A tryptophan, the only one at this binding site, sits on a β-strand of the flagellar assembly factor FliW from Oscillospiraceae, amid hydrophobic strand residues and loops rich in aromatic and acidic side chains. Facing it is a 70-residue minibinder of three helices. Every structure and binding outcome described here is a computational prediction, and none has been measured.

Target sequence: METLTRDFGTVTYQRKDVIEFVEPIYGFNEYKKFILLCDQEIGPQFAWLQSLEEPELCFILTNPDIVDPTYKENIPESACKVTGSNVCECWSMTAIPENFADATINLKSPILISQSSHKAAQVILDADYPVRCPIKKQAKEGTGKC

Starting binder: SFKLRKLAKKIEKKSEEAEDEVEKEILRDYYNTLLALFKLEEKSKSSSSKKKSFSIKDIVKELIDLIFDN

Structure prediction before any mutation:
Amino acid sequence: METLTRDFGTVTYQRKDVIEFVEPIYGFNEYKKFILLCDQEIGPQFAWLQSLEEPELCFILTNPDIVDPTYKENIPESACKVTGSNVCECWSMTAIPENFADATINLKSPILISQSSHKAAQVILDADYPVRCPIKKQAKEGTGKC
Amino acid sequence: SFKLRKLAKKIEKKSEEAEDEVEKEILRDYYNTLLALFKLEEKSKSSSSKKKSFSIKDIVKELIDLIFDN
């Protein structure tokens, strides 16, 4: 199967690679089918969530471990079960302003992808996580309490 | 591109019309990311240097360099 993408030209994918959102990305309810693209040069901490329904729609996802290594461990099992699964990949949506050093990730509303079914959901966590957590660490202590 | 700019205008309008604050913030963040791309594209065109057009991949690479600030 082939699709046009925003940043990778035309890519080939298999039906098993399709990620289907059972709870949509907020504001993007009409877009349910995606593929996850990675770039070898950039590495595994970032991924492109490319819509199969709109070639110009693509989200940049960041592994939240780079800002908070305990974050994934603290995701409640109930959040992952929204995908119908016990085991999920966890990604954070990335916002990039004009000054790249100010880039943030959304720790409040992660994207969870079932490892077995590739069903996905954006969920809102009850814990007091920031919507815009800086990727670049602040001076001292590093992480900066968001 | 014209198609990406058309999507950006649609997203901006959705963000202004959204009533849910989570929805509004996610739409706004996506729109602002697209604006940052457009401004970088414009800067590369106005330079007399032979810079290639910026891609999202180039932006992410610069972010990685900044995160591991040396």

All mutations are in the binder, and each mutant is built from the running best and compared with it.

## Positions 33 and 62

The first mutant changes threonine 33 to glutamate and glutamate 62 to lysine, and its predicted hold on the target is looser. Thr33, in helix 2, packs against the target's Ile96 and hydrogen bonds to its backbone. Glutamate does neither and only grazes the target's Thr94, while Lys62 keeps its predecessor's contact with the target's Phe100. The lost backbone bond is a plausible cause, and the starting design stays.

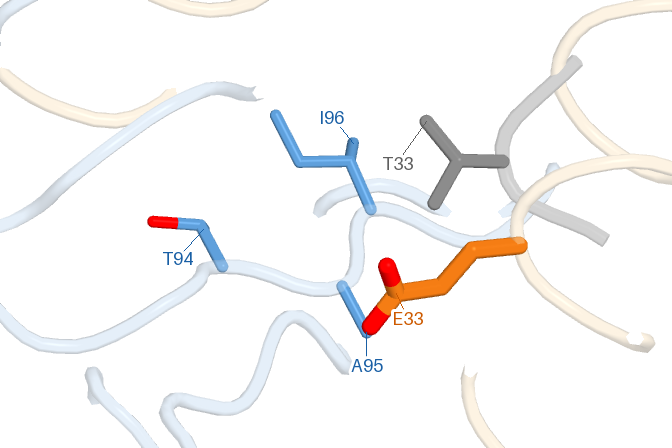
Threonine 33 to glutamate near the target's Thr94, Ala95 and Ile96, with the old side chain gray, the new one orange and target residues blue. Each close-up shows one of several predicted models, with close polar atoms joined by dashes; the text goes by what most predictions agree on, which may be fewer bonds.

## Positions 53 and 56

The mutant with serine 53 to glutamine and isoleucine 56 to serine is a stronger predicted binder and becomes the running best. Loop position 53 has no lasting target contact either way. In helix 3, Ile56 lies against the target's Arg6, Asp7, Trp48 and Ile60. Serine still touches Ile60 but adds hydrogen bonds to Asp7 and Trp48, suggesting that this partly polar niche suits a small hydroxyl side chain.

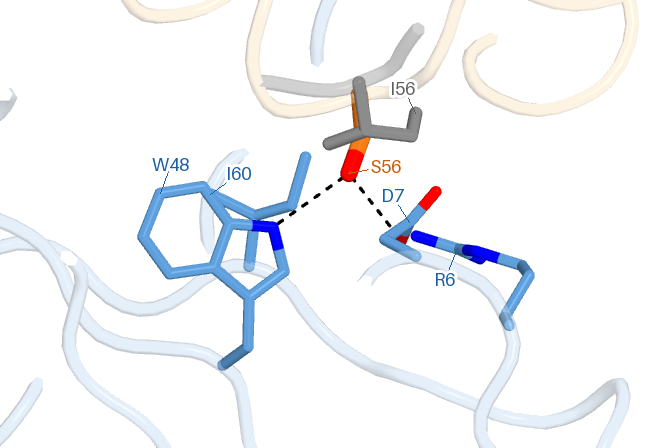
Isoleucine 56 to serine among the target's Arg6, Asp7, Trp48 and Ile60.

## Positions 4 and 66

With leucine 4 to isoleucine and leucine 66 to methionine, modelled engagement is comparable, and neither mutation is kept. Ile4, in helix 1, largely withdraws from the target's Glu56. Met66, in helix 3, covers the target's Phe100 and Ala101 just as leucine does, so this patch seems to accept more than one hydrophobic shape.

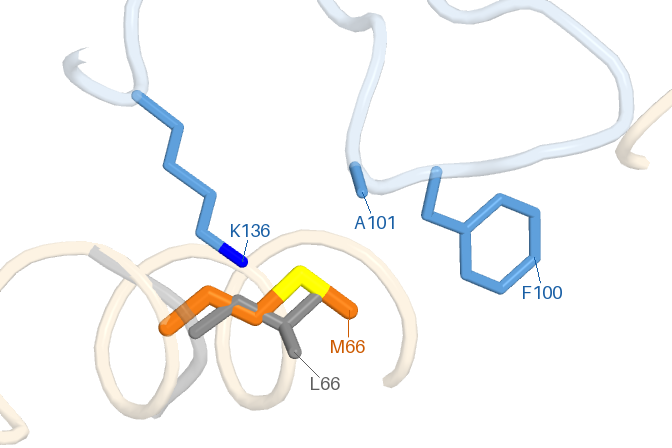
Leucine 66 to methionine beside the target's Phe100, Ala101 and Lys136.

## Positions 23 and 30

As a variant of the running best, glutamate 23 to glycine with tyrosine 30 to glutamine is predicted to bind far more weakly, and is discarded. Tyr30, in helix 2, packs against the target's Phe28, Leu57 and Phe59 and hydrogen bonds to Arg6 and the Cys58 backbone. Glutamine retains only Phe28 and bonds to the target's Tyr26 backbone instead. Gly23 gives up most of glutamate's packing on the target's Tyr26 and Gly27, and glycine also tends to destabilize helices, so both mutations may contribute.

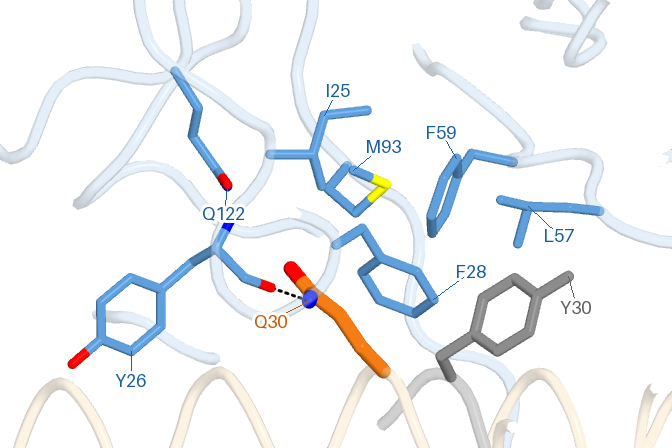
Tyrosine 30 to glutamine, with the target's Tyr26, Phe28, Leu57 and Phe59.

## Positions 26 and 57

Changing isoleucine 26 to asparagine and lysine 57 to arginine tightens the predicted hold, and both are carried forward. In helix 2, Asn26 still packs on the target's Tyr26, loses isoleucine's contact with Met93, and gains hydrogen bonds to the Tyr26 backbone and Gln122. In helix 3, Arg57 preserves lysine's salt bridge to the target's Asp39 and also bonds to the Asp7 backbone. Each satisfies additional polar groups, so either could underlie the gain.

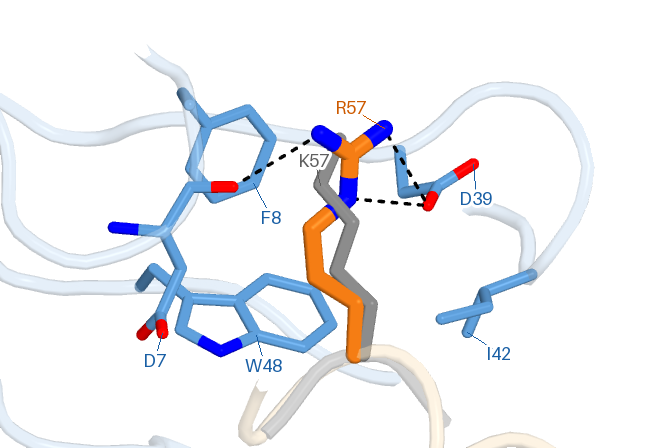
Lysine 57 to arginine among the target's Asp7, Phe8, Asp39 and Trp48.

## Positions 26 and 57 again

The mutant with asparagine 26 to lysine and arginine 57 to tryptophan is a much weaker predicted binder and is dropped. Lys26 exchanges the hydrogen bonds to the target's Tyr26 backbone and Gln122 for one to Ser109. Trp57 can hydrogen bond to the target's Asp39, but being uncharged it forms no salt bridge, and it leaves Asp7 and Phe8. Disrupting both polar networks together probably explains the large loss.

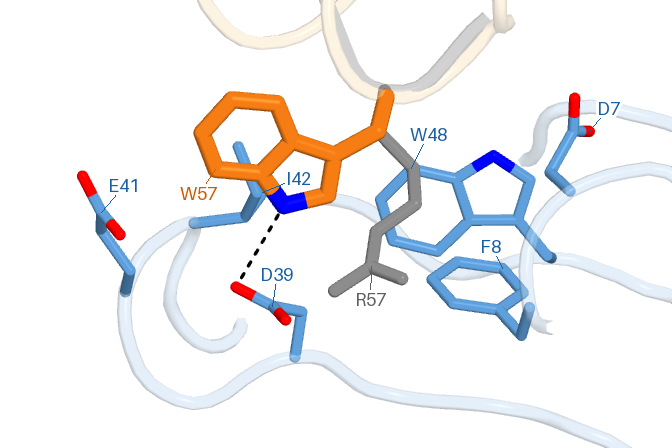
Arginine 57 to tryptophan, with the target's Asp7, Asp39, Glu41 and Trp48.

## Positions 26 and 32

With asparagine 26 to leucine and asparagine 32 to isoleucine, computed engagement is reduced, and the running best stands. Leucine packs on the target's Tyr26, but its side chain cannot hydrogen bond to that residue's backbone or to Gln122. Ile32, further along helix 2, gains contact with the target's Pro97, which apparently does not compensate.

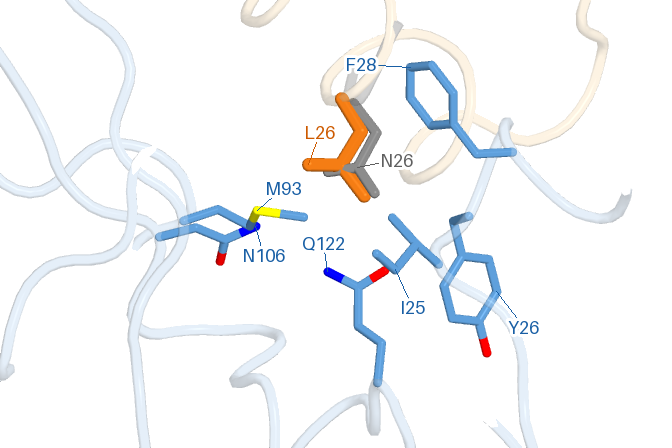
Asparagine 26 to leucine near the target's Tyr26, Met93 and Gln122.

## Positions 22 and 62

Valine 22 to leucine with glutamate 62 to aspartate gives a weaker binder in the model and is set aside. Val22, in helix 2, touches the target's Tyr26 and Ile124, whereas leucine keeps only Ile124. The shorter Asp62 scarcely reaches the target's Phe100. Both mutations thin the packing on an aromatic ring, and either may be responsible.

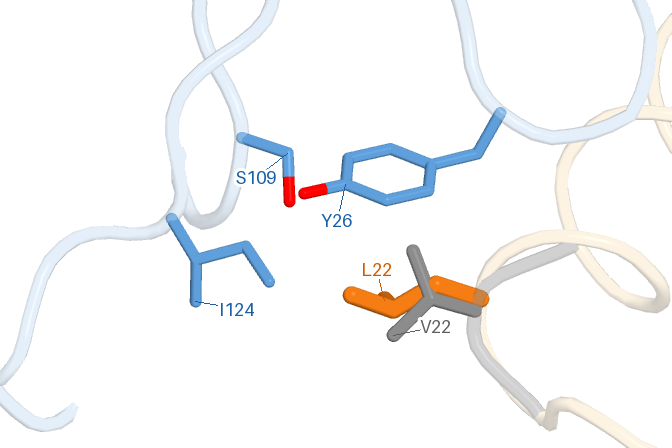
Valine 22 to leucine beside the target's Tyr26, Ser109 and Ile124.

## Positions 27 and 37

Changing leucine 27 to methionine and leucine 37 to methionine leaves the predicted hold neither tighter nor looser, so both leucines remain. In helix 2, Met27 reproduces leucine's packing on the target's Gly27 and Phe28, as suits a similarly sized hydrophobic residue. Met37 makes fuller contact with the target's Arg6, without evident benefit.

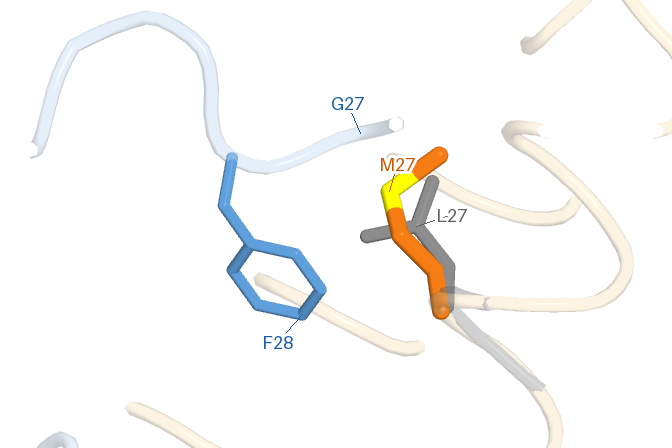
Leucine 27 to methionine against the target's Gly27 and Phe28.

## Positions 23 and 55

The mutant with glutamate 23 to methionine and serine 55 to histidine is expected to bind more weakly and is not retained. Met23 packs on the target's Tyr26 and Gly27 as glutamate does. In the loop before helix 3, Ser55 rests on the target's Asp7, which histidine hardly touches. The bulkier ring may fit poorly there, although losing the charge at position 23 could also matter.

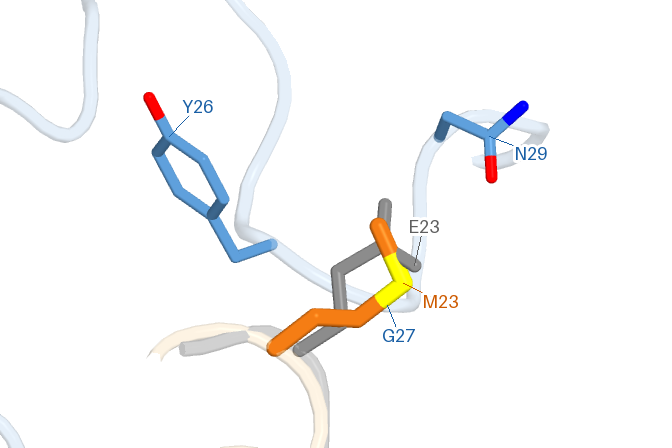
Glutamate 23 to methionine near the target's Tyr26, Gly27 and Asn29.

## Positions 26 and 66

With asparagine 26 to serine and leucine 66 to valine, predicted engagement is comparable, and the running best is unchanged. Val66 still covers the target's Phe100 and Ala101. Ser26 loses the hydrogen bond to the target's Gln122 but keeps the one to the Tyr26 backbone. Lysine and leucine both lack that backbone bond, which suggests it is the more valuable of the two.

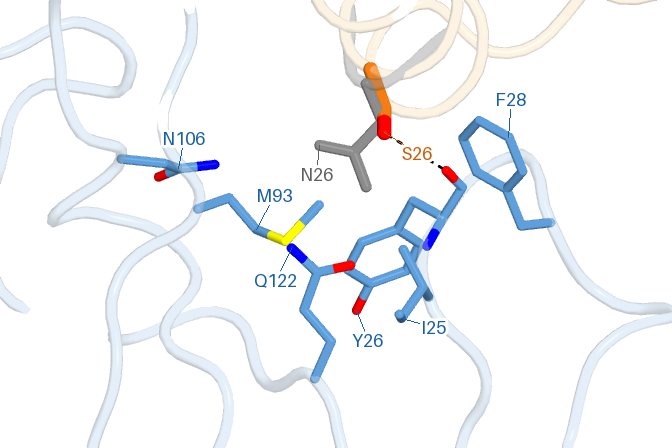
Asparagine 26 to serine, with the target's Tyr26, Met93 and Gln122.

## Positions 62 and 64

Glutamate 62 to isoleucine with isoleucine 64 to leucine makes an equally effective binder in the model and is not adopted. In helix 3, Ile62 maintains packing on the target's Phe100, and Leu64 on Ile42 and Phe46. The negative charge at position 62 therefore appears dispensable.

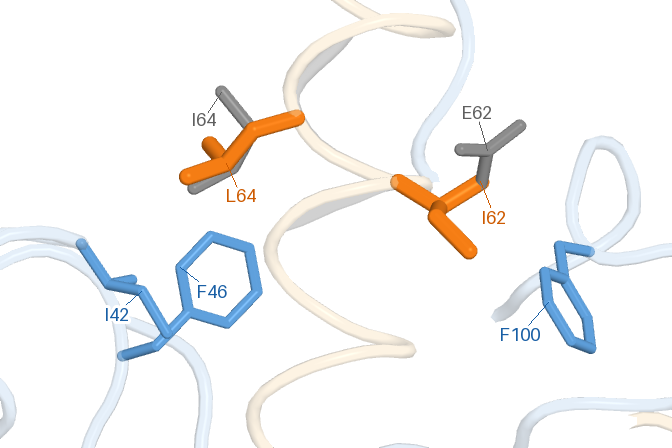
Isoleucine 64 to leucine and glutamate 62 to isoleucine, with the target's Ile42, Phe46 and Phe100.

## Positions 11 and 22

Changing isoleucine 11 to glutamate and valine 22 to alanine loosens the predicted hold, and the pair is discarded. Ile11 packs on the target's Phe28, whereas glutamate finds no stable partner, and helix 1 also loses contacts with the target's Glu56 and Leu57. Ala22 still touches the target's Tyr26 and Ile124. A charge replacing hydrophobic packing at position 11 seems the likelier cause.

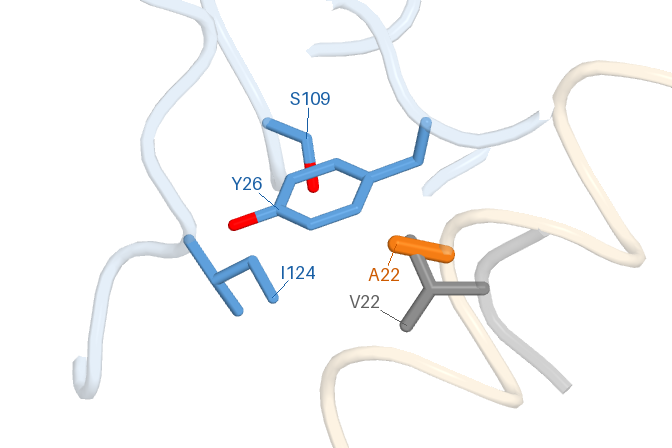
Valine 22 to alanine beside the target's Tyr26, Ser109 and Ile124.

## Positions 30 and 37

The mutant with tyrosine 30 to histidine and leucine 37 to valine is a weaker predicted binder and goes no further. Histidine preserves packing on the target's Phe28, Leu57 and Phe59, but loses tyrosine's hydrogen bonds to Arg6 and the backbones of Glu56 and Cys58. Val37 gives up only a glancing contact with the target's Arg6. Tyrosine's long reach and hydroxyl thus probably matter alongside its ring.

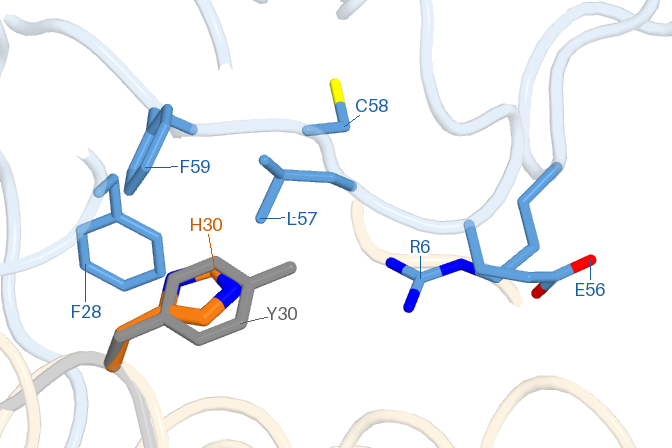
Tyrosine 30 to histidine among the target's Arg6, Phe28, Glu56, Leu57, Cys58 and Phe59.

## Positions 7 and 55

With leucine 7 to phenylalanine and serine 55 to threonine, computed engagement is improved, and this mutant becomes the running best. In helix 1, Phe7 keeps leucine's contacts with the target's Glu56 and Leu57 and extends to Glu54. Thr55 rests on the target's Asp7 as serine does. The ring's broader surface may explain the gain, though threonine's share cannot be separated.

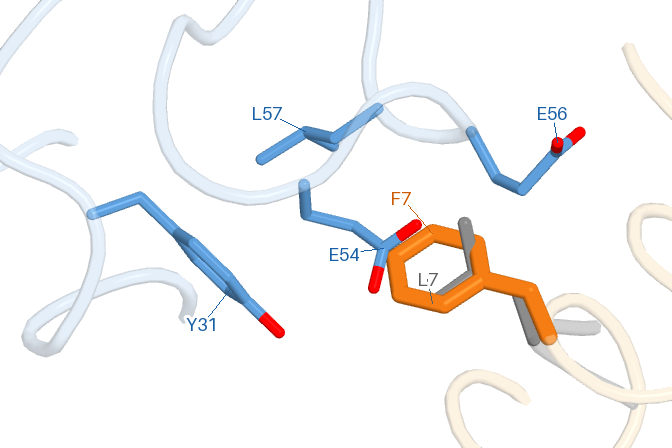
Leucine 7 to phenylalanine near the target's Tyr31, Glu54, Glu56 and Leu57.

## Positions 25 and 30

Glutamate 25 to tyrosine with tyrosine 30 to valine is predicted to bind more weakly and is dropped. In helix 2, Tyr25 trades a faint contact with the target's Arg132 for packing on Val131. Val30 touches the target's Phe28, Leu57 and Phe59 but, like histidine, makes none of tyrosine's hydrogen bonds. Packing alone again seems insufficient.

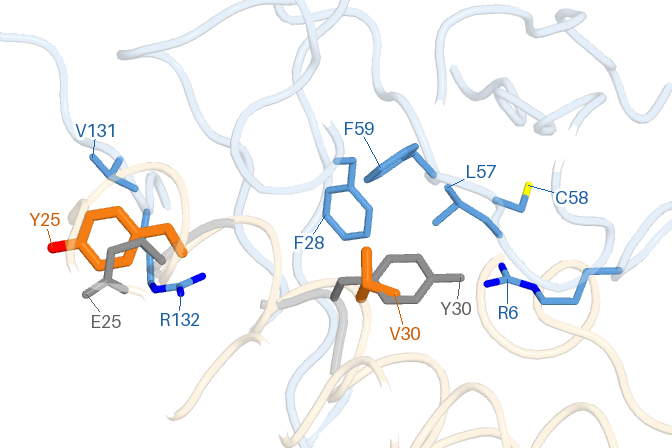
Tyrosine 30 to valine and glutamate 25 to tyrosine, with the target's Arg6, Phe28, Leu57, Phe59, Val131 and Arg132.

## Positions 22 and 66

Changing valine 22 to isoleucine and leucine 66 to isoleucine leaves the modelled hold about the same, and neither is carried forward. Ile22, β-branched like valine, keeps contact with the target's Tyr26 and Ile124. Ile66 adds the target's Lys136 to Phe100 and Ala101, with no apparent gain at this tolerant position.

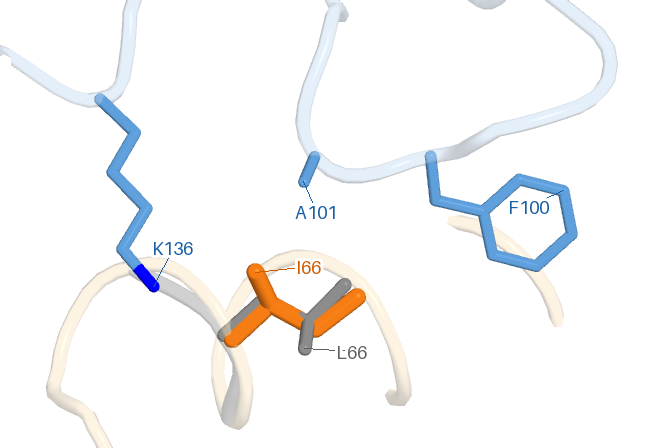
Leucine 66 to isoleucine beside the target's Phe100, Ala101 and Lys136.

## Positions 30 and 63

The mutant with tyrosine 30 to glutamine and leucine 63 to phenylalanine is a weaker predicted binder and is set aside. In helix 3, Phe63 broadens leucine's contact with the target's Ala103 to include Phe46, Ile96, Phe100 and Ile135. Gln30, however, leaves the target's Leu57 and replaces tyrosine's hydrogen bonds with one to the Thr94 backbone. Any benefit from Phe63 may be masked by the loss of tyrosine.

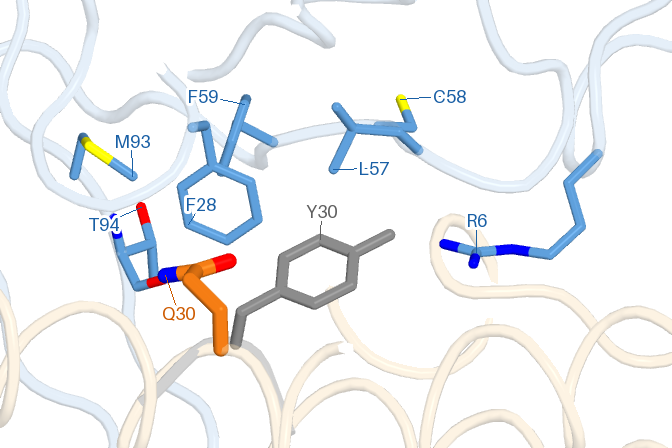
Tyrosine 30 to glutamine, with the target's Arg6, Phe28, Leu57, Phe59, Met93 and Thr94.

## Positions 27 and 36

With leucine 27 to histidine and alanine 36 to leucine, predicted engagement is greatly reduced, and the running best stands. His27 keeps leucine's packing and hydrogen bonds to the target's Gly27 backbone, while Leu36 turns alanine's light touch on the target's Phe100 into packing. These contacts alone do not explain the loss. Elsewhere, the binder's Lys14 and Thr33 lose their hydrogen bonds to the target backbone, hinting that a polar ring or added bulk displaces the helices.

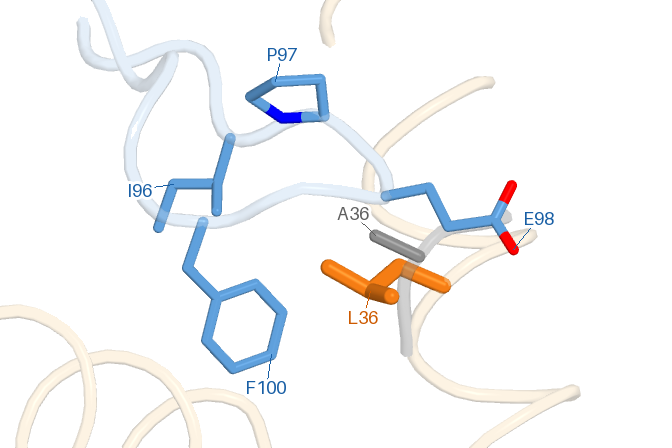
Alanine 36 to leucine near the target's Ile96, Pro97, Glu98 and Phe100.

## What the target favors

The overall best design carries Phe7, Asn26, Gln53, Thr55, Ser56 and Arg57. It is predicted to bind far better than the start, with a confidently modelled interface.

Final binder: SFKLRKFAKKIEKKSEEAEDEVEKENLRDYYNTLLALFKLEEKSKSSSSKKKQFTSRDIVKELIDLIFDN

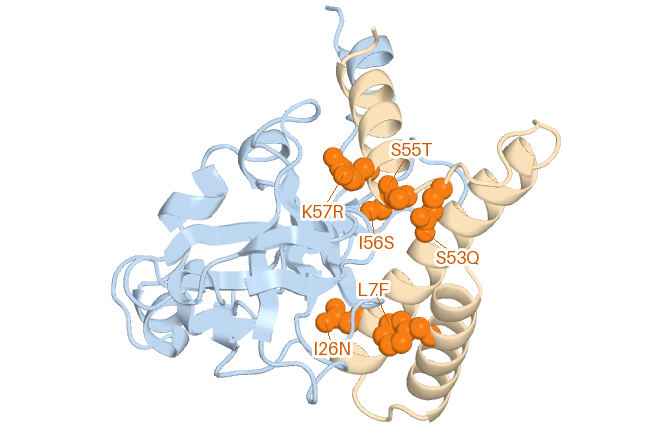
The final complex, with the target pale blue, the binder pale orange and side chains that differ from the start as orange spheres.

Because mutations come in pairs, preferences at single positions are inferences. The predictions favor tyrosine at binder position 30, combining packing on the target's Phe28, Leu57 and Phe59 with hydrogen bonds at the edge of that patch. They favor small polar residues where the target offers bonding partners: asparagine or serine at 26 for its Tyr26 backbone, threonine at 33 for its Ile96 backbone, and serine at 56 for its Asp7 and Trp48. Arginine at 57 suits the target's Asp39 and Asp7.

Around these, the predictions favor hydrophobic packing from the binder: phenylalanine at 7, isoleucine at 11, valine or isoleucine at 22, and leucine or methionine at 27, with latitude at 64 and 66. They argue against replacing Tyr30, placing glutamate at 11 or 33, putting long or purely hydrophobic side chains at 26, removing the positive charge at 57, or combining a polar ring at 27 with added bulk at 36.